Client: The target is a phage tail assembly protein from Bacillota, possibly one domain of it: MPDADTTEVKHEVQIINPNNILHLSKPLRNGNEELIFDWDKITGYNLIACERAAKKKDPSIMVPSLSQSYQAMVAGLAANVRYDDICGMGARDFSAACLMAQNFLLGNAET

The starting minibinder is: SIDEIRFAVNMLELDIDAFLDDLEDEVLREGAEQGKGPSGPSVAARLAAIERMEREVSRIFDEIKDELDREEARQQ

The two are predicted to dock like this:
């Protein structure tokens, strides 16, 4: 497993894939105990489709990247897991998956 | 590949769920414009048809997911 984090960070925090693996407190239906996110396969077309779908469920969404419905849809696509299975996770696992999608969405937005 | 098919299926499921939600809202809006509430016979029948479609869609995607899981395991 290559570790690509070789930037000159001085505080010596070892960040072991914190943005692409979520360890679940309860396995999914298929027995998987973790979600593995492949953020690199998410395209702008995928984000636009998720925005459309999230807004149909909640028309009041103003900023999709901050909506948990949108975040859960993006997380599901990145982990190759159905949206309903993301939503059916325990609340802490769900919130963690949404937060990881949020970090992906906002981290890419700075430049 | 199985991963690519699974990804496309998950995208399609999102689109269909959103379409069915929109269809339900349209049925309710059209009924209200005609002075018919959700319990009126024609509105209730259309809502019930949408609900049957929602259940059938969910069942179909469950079956597709199970088949994709079996195919993936066969090649592992």

Consultant: Every structure and binding outcome here is a prediction, with no measurements behind it.

Client: In the first round, binder D69 has no steady target contact. Would you expect D69S to help engagement?

Consultant: No, it should hinder it. No reliable pose emerges, and the contacts don't explain why.

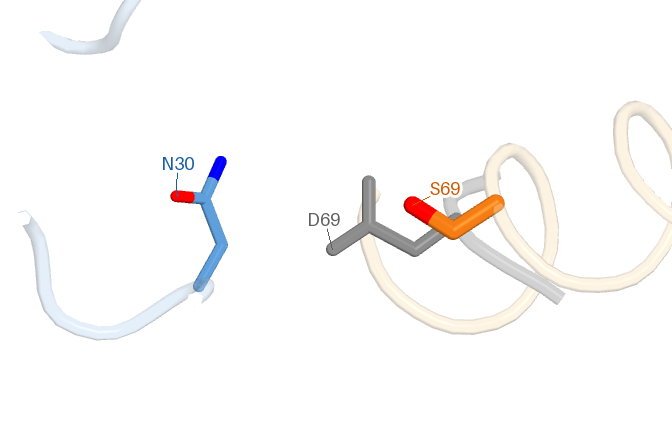
D69S near target N30, with the old side chain gray, the new one orange and target residues blue. Dashes in these pictures mark polar contacts in a single prediction; the discussion ignores those that don't recur across predictions.

Client: Binder E13 forms a salt bridge with target R82 and sits near the like charge of D84, while binder L14 rests on target M73, L77 and Y83. Up, down, or flat: binding after E13R and L14Q?

Consultant: Far down, as predicted, with no dependable pose. Arginine might repel R82 and glutamine might suit the hydrophobic patch poorly, but their effects can't be separated.

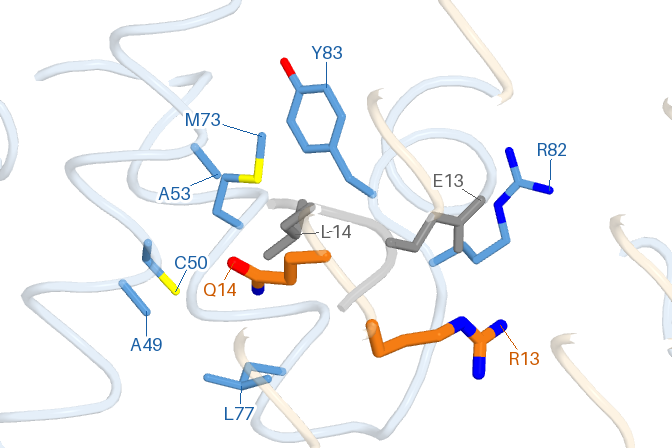
E13R and L14Q with target M73, L77, R82 and Y83.

Client: Binder F7 nestles against target K41, I42, N46 and L77, with a backbone hydrogen bond to N80. Binder N10 touches target R82. Does the F7Q, N10L variant enhance binding?

Consultant: No, predicted binding falls sharply and the pose is uncertain. Losing the ring's packing is a plausible cause, though N10L may contribute.

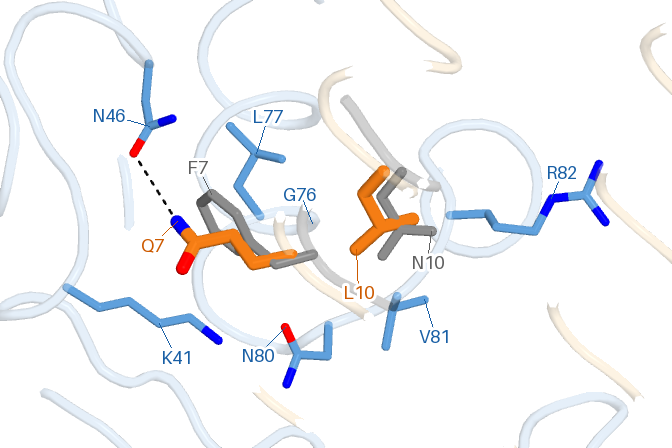
F7Q and N10L with target N46, L77, N80 and R82.

Client: Binder A18 touches target A53, and binder D62 pairs with target R82. Would you expect A18W and D62Y to help?

Consultant: No, they should hinder engagement badly. No trustworthy pose appears. Tryptophan may crowd A53, and tyrosine gives up the charge that complements R82; either could matter.

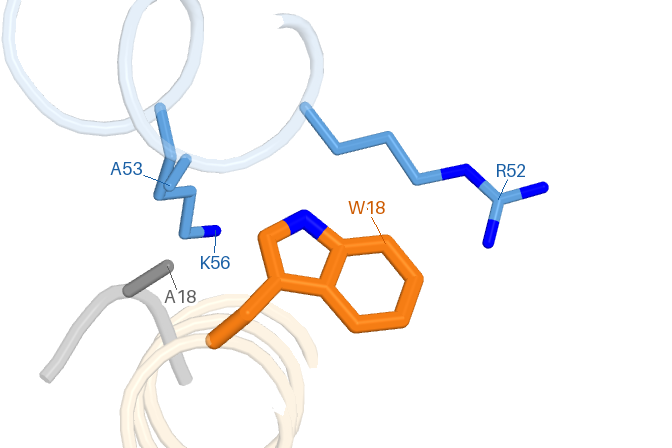
A18W with target R52, A53 and K56.

Client: Back to binder F7, seated among target K41, I42, N46 and L77. Up, down, or flat after F7P?

Consultant: Steeply down in the prediction, with no settled pose. Proline removes the ring and probably distorts the first helix too.

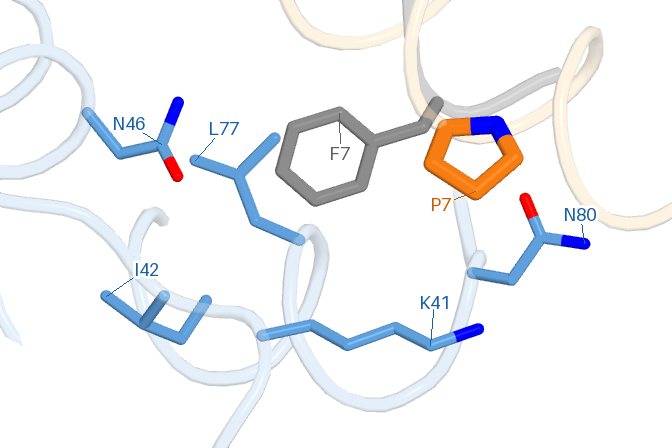
F7P with target K41, I42, N46 and L77.

Client: Binder S58, on the second helix, grazes target R82. Does S58Y enhance binding?

Consultant: No, predicted binding is about the same. Tyrosine also just brushes R82, so its bulk seems to add little, although binder D17 gains a salt bridge to target K57. The parent sequence stays.

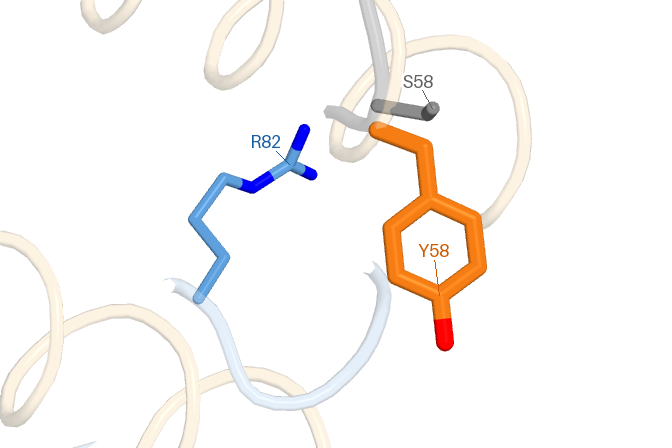
S58Y beside target R82.

Client: Binder L14 lies against target M73, L77 and Y83. Would you expect L14I to help?

Consultant: Yes, it should help, and it enters the parent sequence. Isoleucine keeps M73 and L77 but leaves Y83. Binder M11 now reaches target A49, and binder D17 pairs with target K57. Branching nearer the backbone may seat the helix better while keeping the patch hydrophobic.

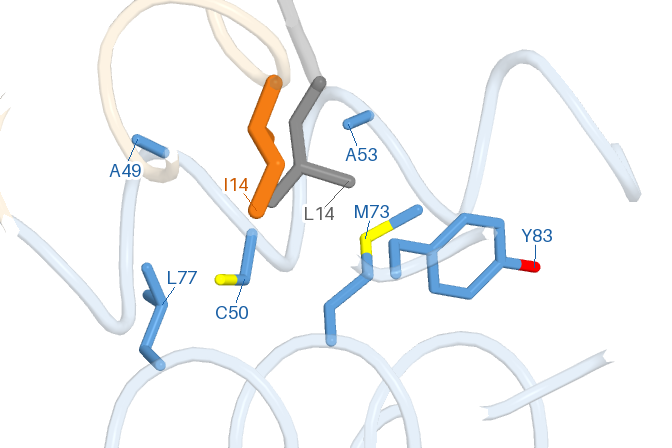
L14I with target A49, M73, L77 and Y83.

Client: Binder F7 still contacts target K41, I42, N46 and L77. Up, down, or flat after F7L?

Consultant: Far down in the model, with no credible pose. Hydrophobicity alone appears insufficient; the site probably needs the broad, flat ring.

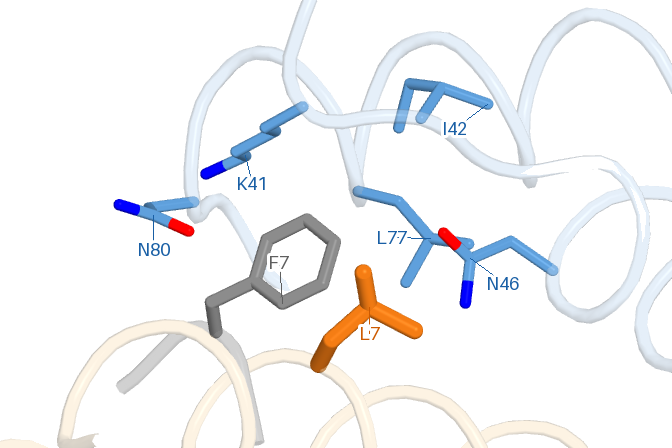
F7L with target K41, I42, N46 and L77.

Client: Binder R6 leans on target N80, and binder M11 on target N46, A49 and L77. Does the R6S, M11H variant enhance binding?

Consultant: No, it greatly reduces predicted binding. Serine hardly reaches N80. Histidine touches target Y45 and hydrogen-bonds to N46, but leaves A49 and L77. The new bond may not repay the packing lost at both positions.

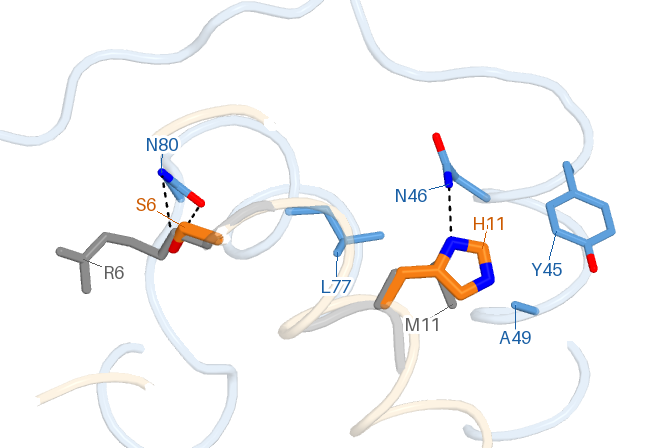
R6S and M11H with target Y45, N46, L77 and N80.

Client: Binder F7 occupies its site by target L77, binder D15 skims target A49, and binder D22 pairs with target K56. Would you expect F7V, D15V and D22L to help?

Consultant: No, they should hinder engagement severely, and the pose is unresolved. Valine may underfill the ring's site, but the edits also remove acids facing a basic stretch of the target.

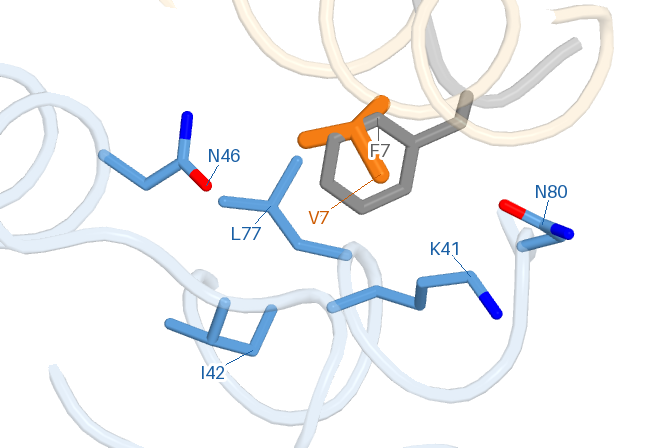
F7V with target K41, I42, N46 and L77.

Client: Binder R6, A18 and D21 meet target N80, A53 and, faintly, K56, respectively. Up, down, or flat after R6Q, A18F and D21W?

Consultant: Well down, by prediction. Glutamine keeps N80, phenylalanine lies on target R52, A53 and K56, and tryptophan on K56 and K57. Despite the added contact, this positive surface may prefer acids to rings, though no edit is isolated.

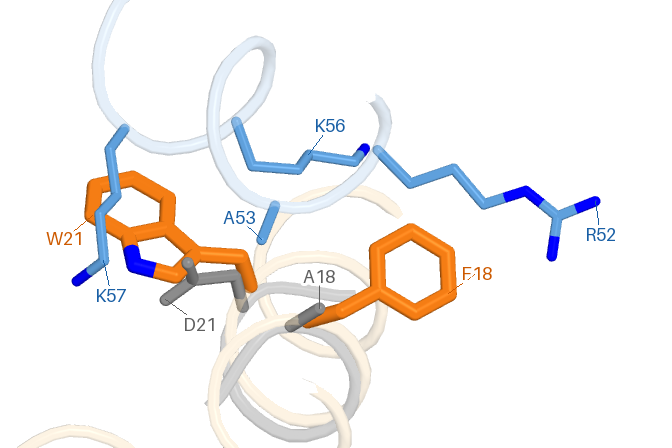
A18F and D21W with target R52, A53, K56 and K57.

Client: Binder D25 makes a salt bridge with target K56. Does D25L enhance binding?

Consultant: No, it reduces predicted binding. Leucine only grazes K56, so the lost charge pair is the likely cost in this parent sequence.

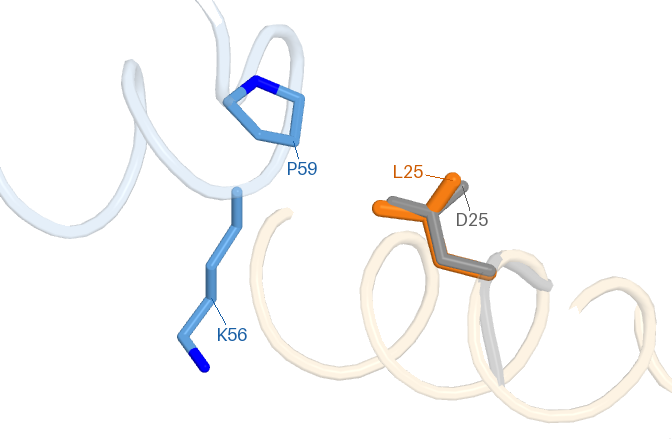
D25L near target K56 and P59, with the old binder laid onto the new pose.

Client: Binder D22 both rests on target K56 and pairs with its charge. Would you expect D22W to help?

Consultant: No, it should hinder engagement. Tryptophan scarcely meets K56, and the bridge from binder D17 to target K57 also goes. The acid probably helps hold this end of the helix.

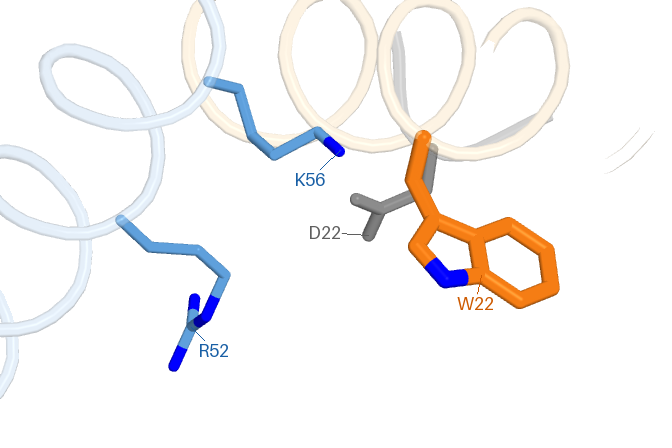
D22W with target R52 and K56.

Client: Binder F7 sits against target K41, I42, N46 and L77, while binder E13 and D25 pair with target R82 and K56, respectively. Up, down, or flat after F7Y, E13L and D25T?

Consultant: A large predicted drop. Tyrosine hydrogen-bonds to N46 but loses I42, leucine touches R82 without a charge pair, and threonine has no steady contact. Any of these could contribute.

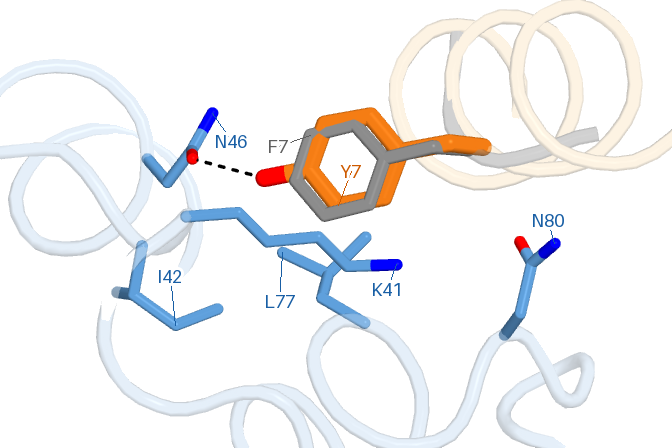
F7Y with target K41, I42, N46 and L77.

Client: Take binder F7 alone, with those same neighbours. Does F7Y enhance binding?

Consultant: No, even alone it sharply reduces computed binding. Tyrosine hydrogen-bonds to target N46 and the backbone of K41, but no longer packs against K41 or I42. The hydroxyl may displace the ring from a snug fit.

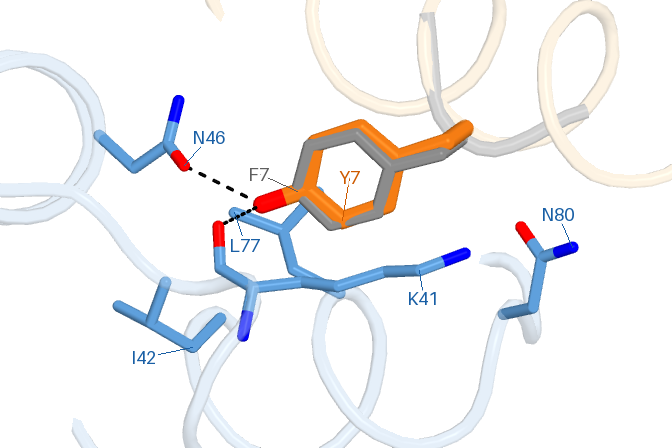
F7Y by itself, with target K41, I42, N46 and L77.

Client: Binder D17 pairs with target K57, and binder A18 touches target A53. Would you expect D17S and A18D to help?

Consultant: No, predicted engagement seems unaffected. Serine gives up the K57 bridge, while the new aspartate keeps A53 and pairs with target R52. The gain and loss may cancel. Neither edit is kept.

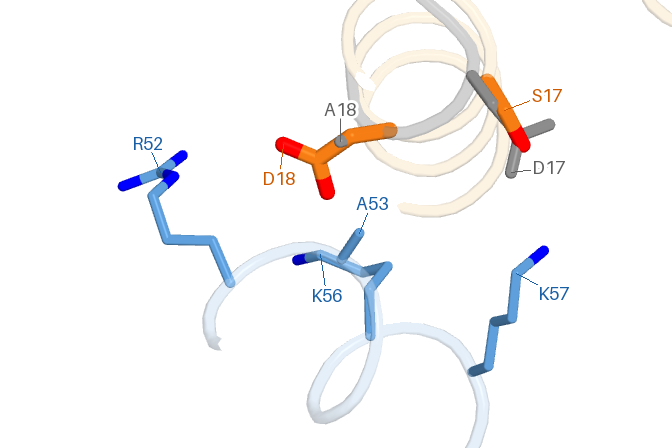
D17S and A18D with target R52, A53 and K57.

Client: Binder A18 touches target A53, binder S58 brushes target R82, and binder K65 lies against that arginine. Up, down, or flat after A18E, S58N and K65M?

Consultant: Up, as predicted, and all three join the parent sequence. Glutamate keeps A53 and bridges to target R52. Asparagine hydrogen-bonds to R82, and methionine packs there without lysine's like charge. Binder E13 also gains hydrogen bonds to the backbone of target Y83 and D84. Better charge matching is plausible, but the credit can't be divided.

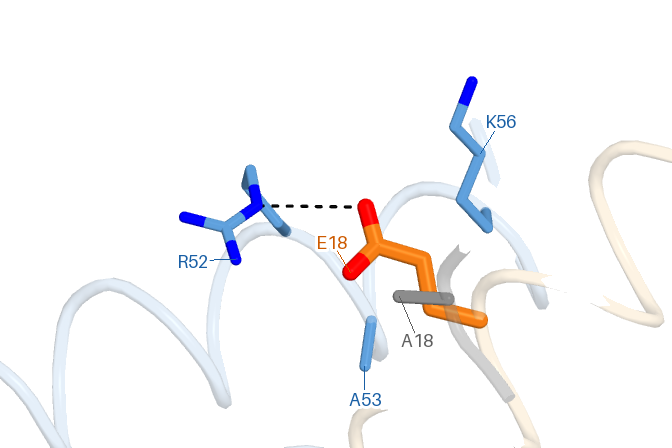
A18E with target R52, A53 and K56.

Client: Binder N10 lightly touches target G76, L77 and N80 through R82. Binder N58 hydrogen-bonds to target R82, and binder D69 grazes target N30. Does the N10Q, N58Q, D69N variant enhance binding?

Consultant: No, predicted binding drops steeply, with no reliable pose. The longer amides may fit poorly around R82, and removing the acid at binder position 69 may matter too.

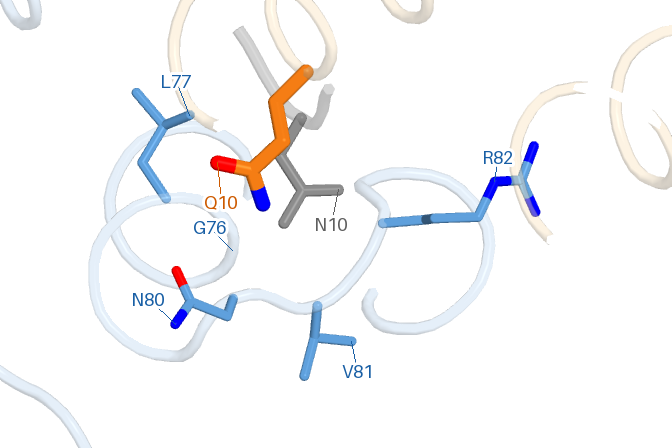
N10Q with target G76, L77, N80, V81 and R82.

Client: Binder D25 now only skims target K56, and binder E26 has no steady contact. Would you expect D25L and E26Q to help?

Consultant: Yes, they should help, and both are kept. Leucine grazes K56 and glutamine has no steady partner. Binder N10 gains hydrogen bonds to target N80 and the backbone of R82, while binder E18 switches from target R52 to K56 for its salt bridge. Unlike earlier, D25 has no bridge to lose, which may make leucine tolerable. The edited residues' own contacts don't explain the gain.

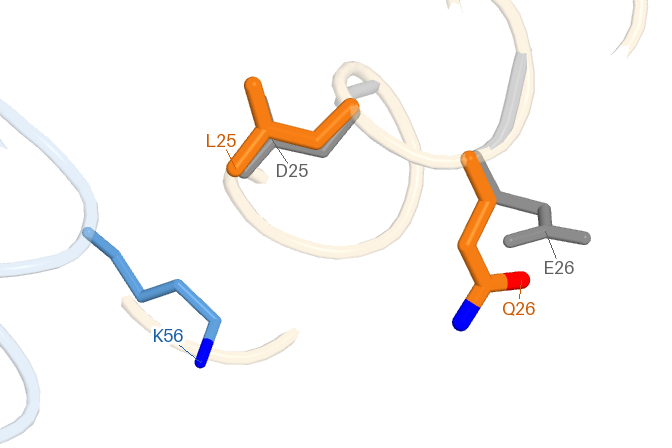
D25L and E26Q near target K56.

Client: Which design is best overall?

Consultant: That last one, carrying L14I, A18E, D25L, E26Q, S58N and K65M. It is predicted to bind far better than the start, with a confidently modelled interface: SIDEIRFAVNMLEIDIDEFLDDLELQVLREGAEQGKGPSGPSVAARLAAIERMEREVNRIFDEIMDELDREEARQQ

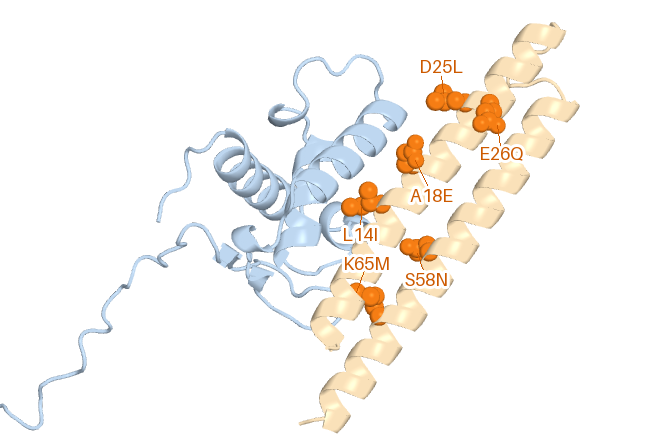
The final complex, with the target pale blue, the binder pale orange and side chains that differ from the start as orange spheres.

Client: What does this target want from a binder?

Consultant: The predictions favor a hydrophobic centre on the binder's first helix: phenylalanine at 7 against target K41, I42, N46 and L77, methionine at 11 on N46 and L77, and isoleucine at 14 on C50, M73 and L77.

On one side, they favor acids at binder 15, 17, 18, 21 and 22, facing target R52, K56 and K57. On the other, target R82 is surrounded by binder acids E13 and D62, hydrogen bonds from N10 and N58, and packing from F61 and M65. Binder D3, R6 and N10 meet target N80, and binder D62 and D66 pair with target R29. Many of these preferences rest on grouped edits or modelled contacts alone.

The predictions argue against replacing binder F7, even with leucine or tyrosine, against large rings facing the target's basic stretch, and against giving up a salt bridge with nothing in return. An extra hydrogen bond or a bigger contact area is not enough by itself, and the same edit can fare differently once the parent sequence changes.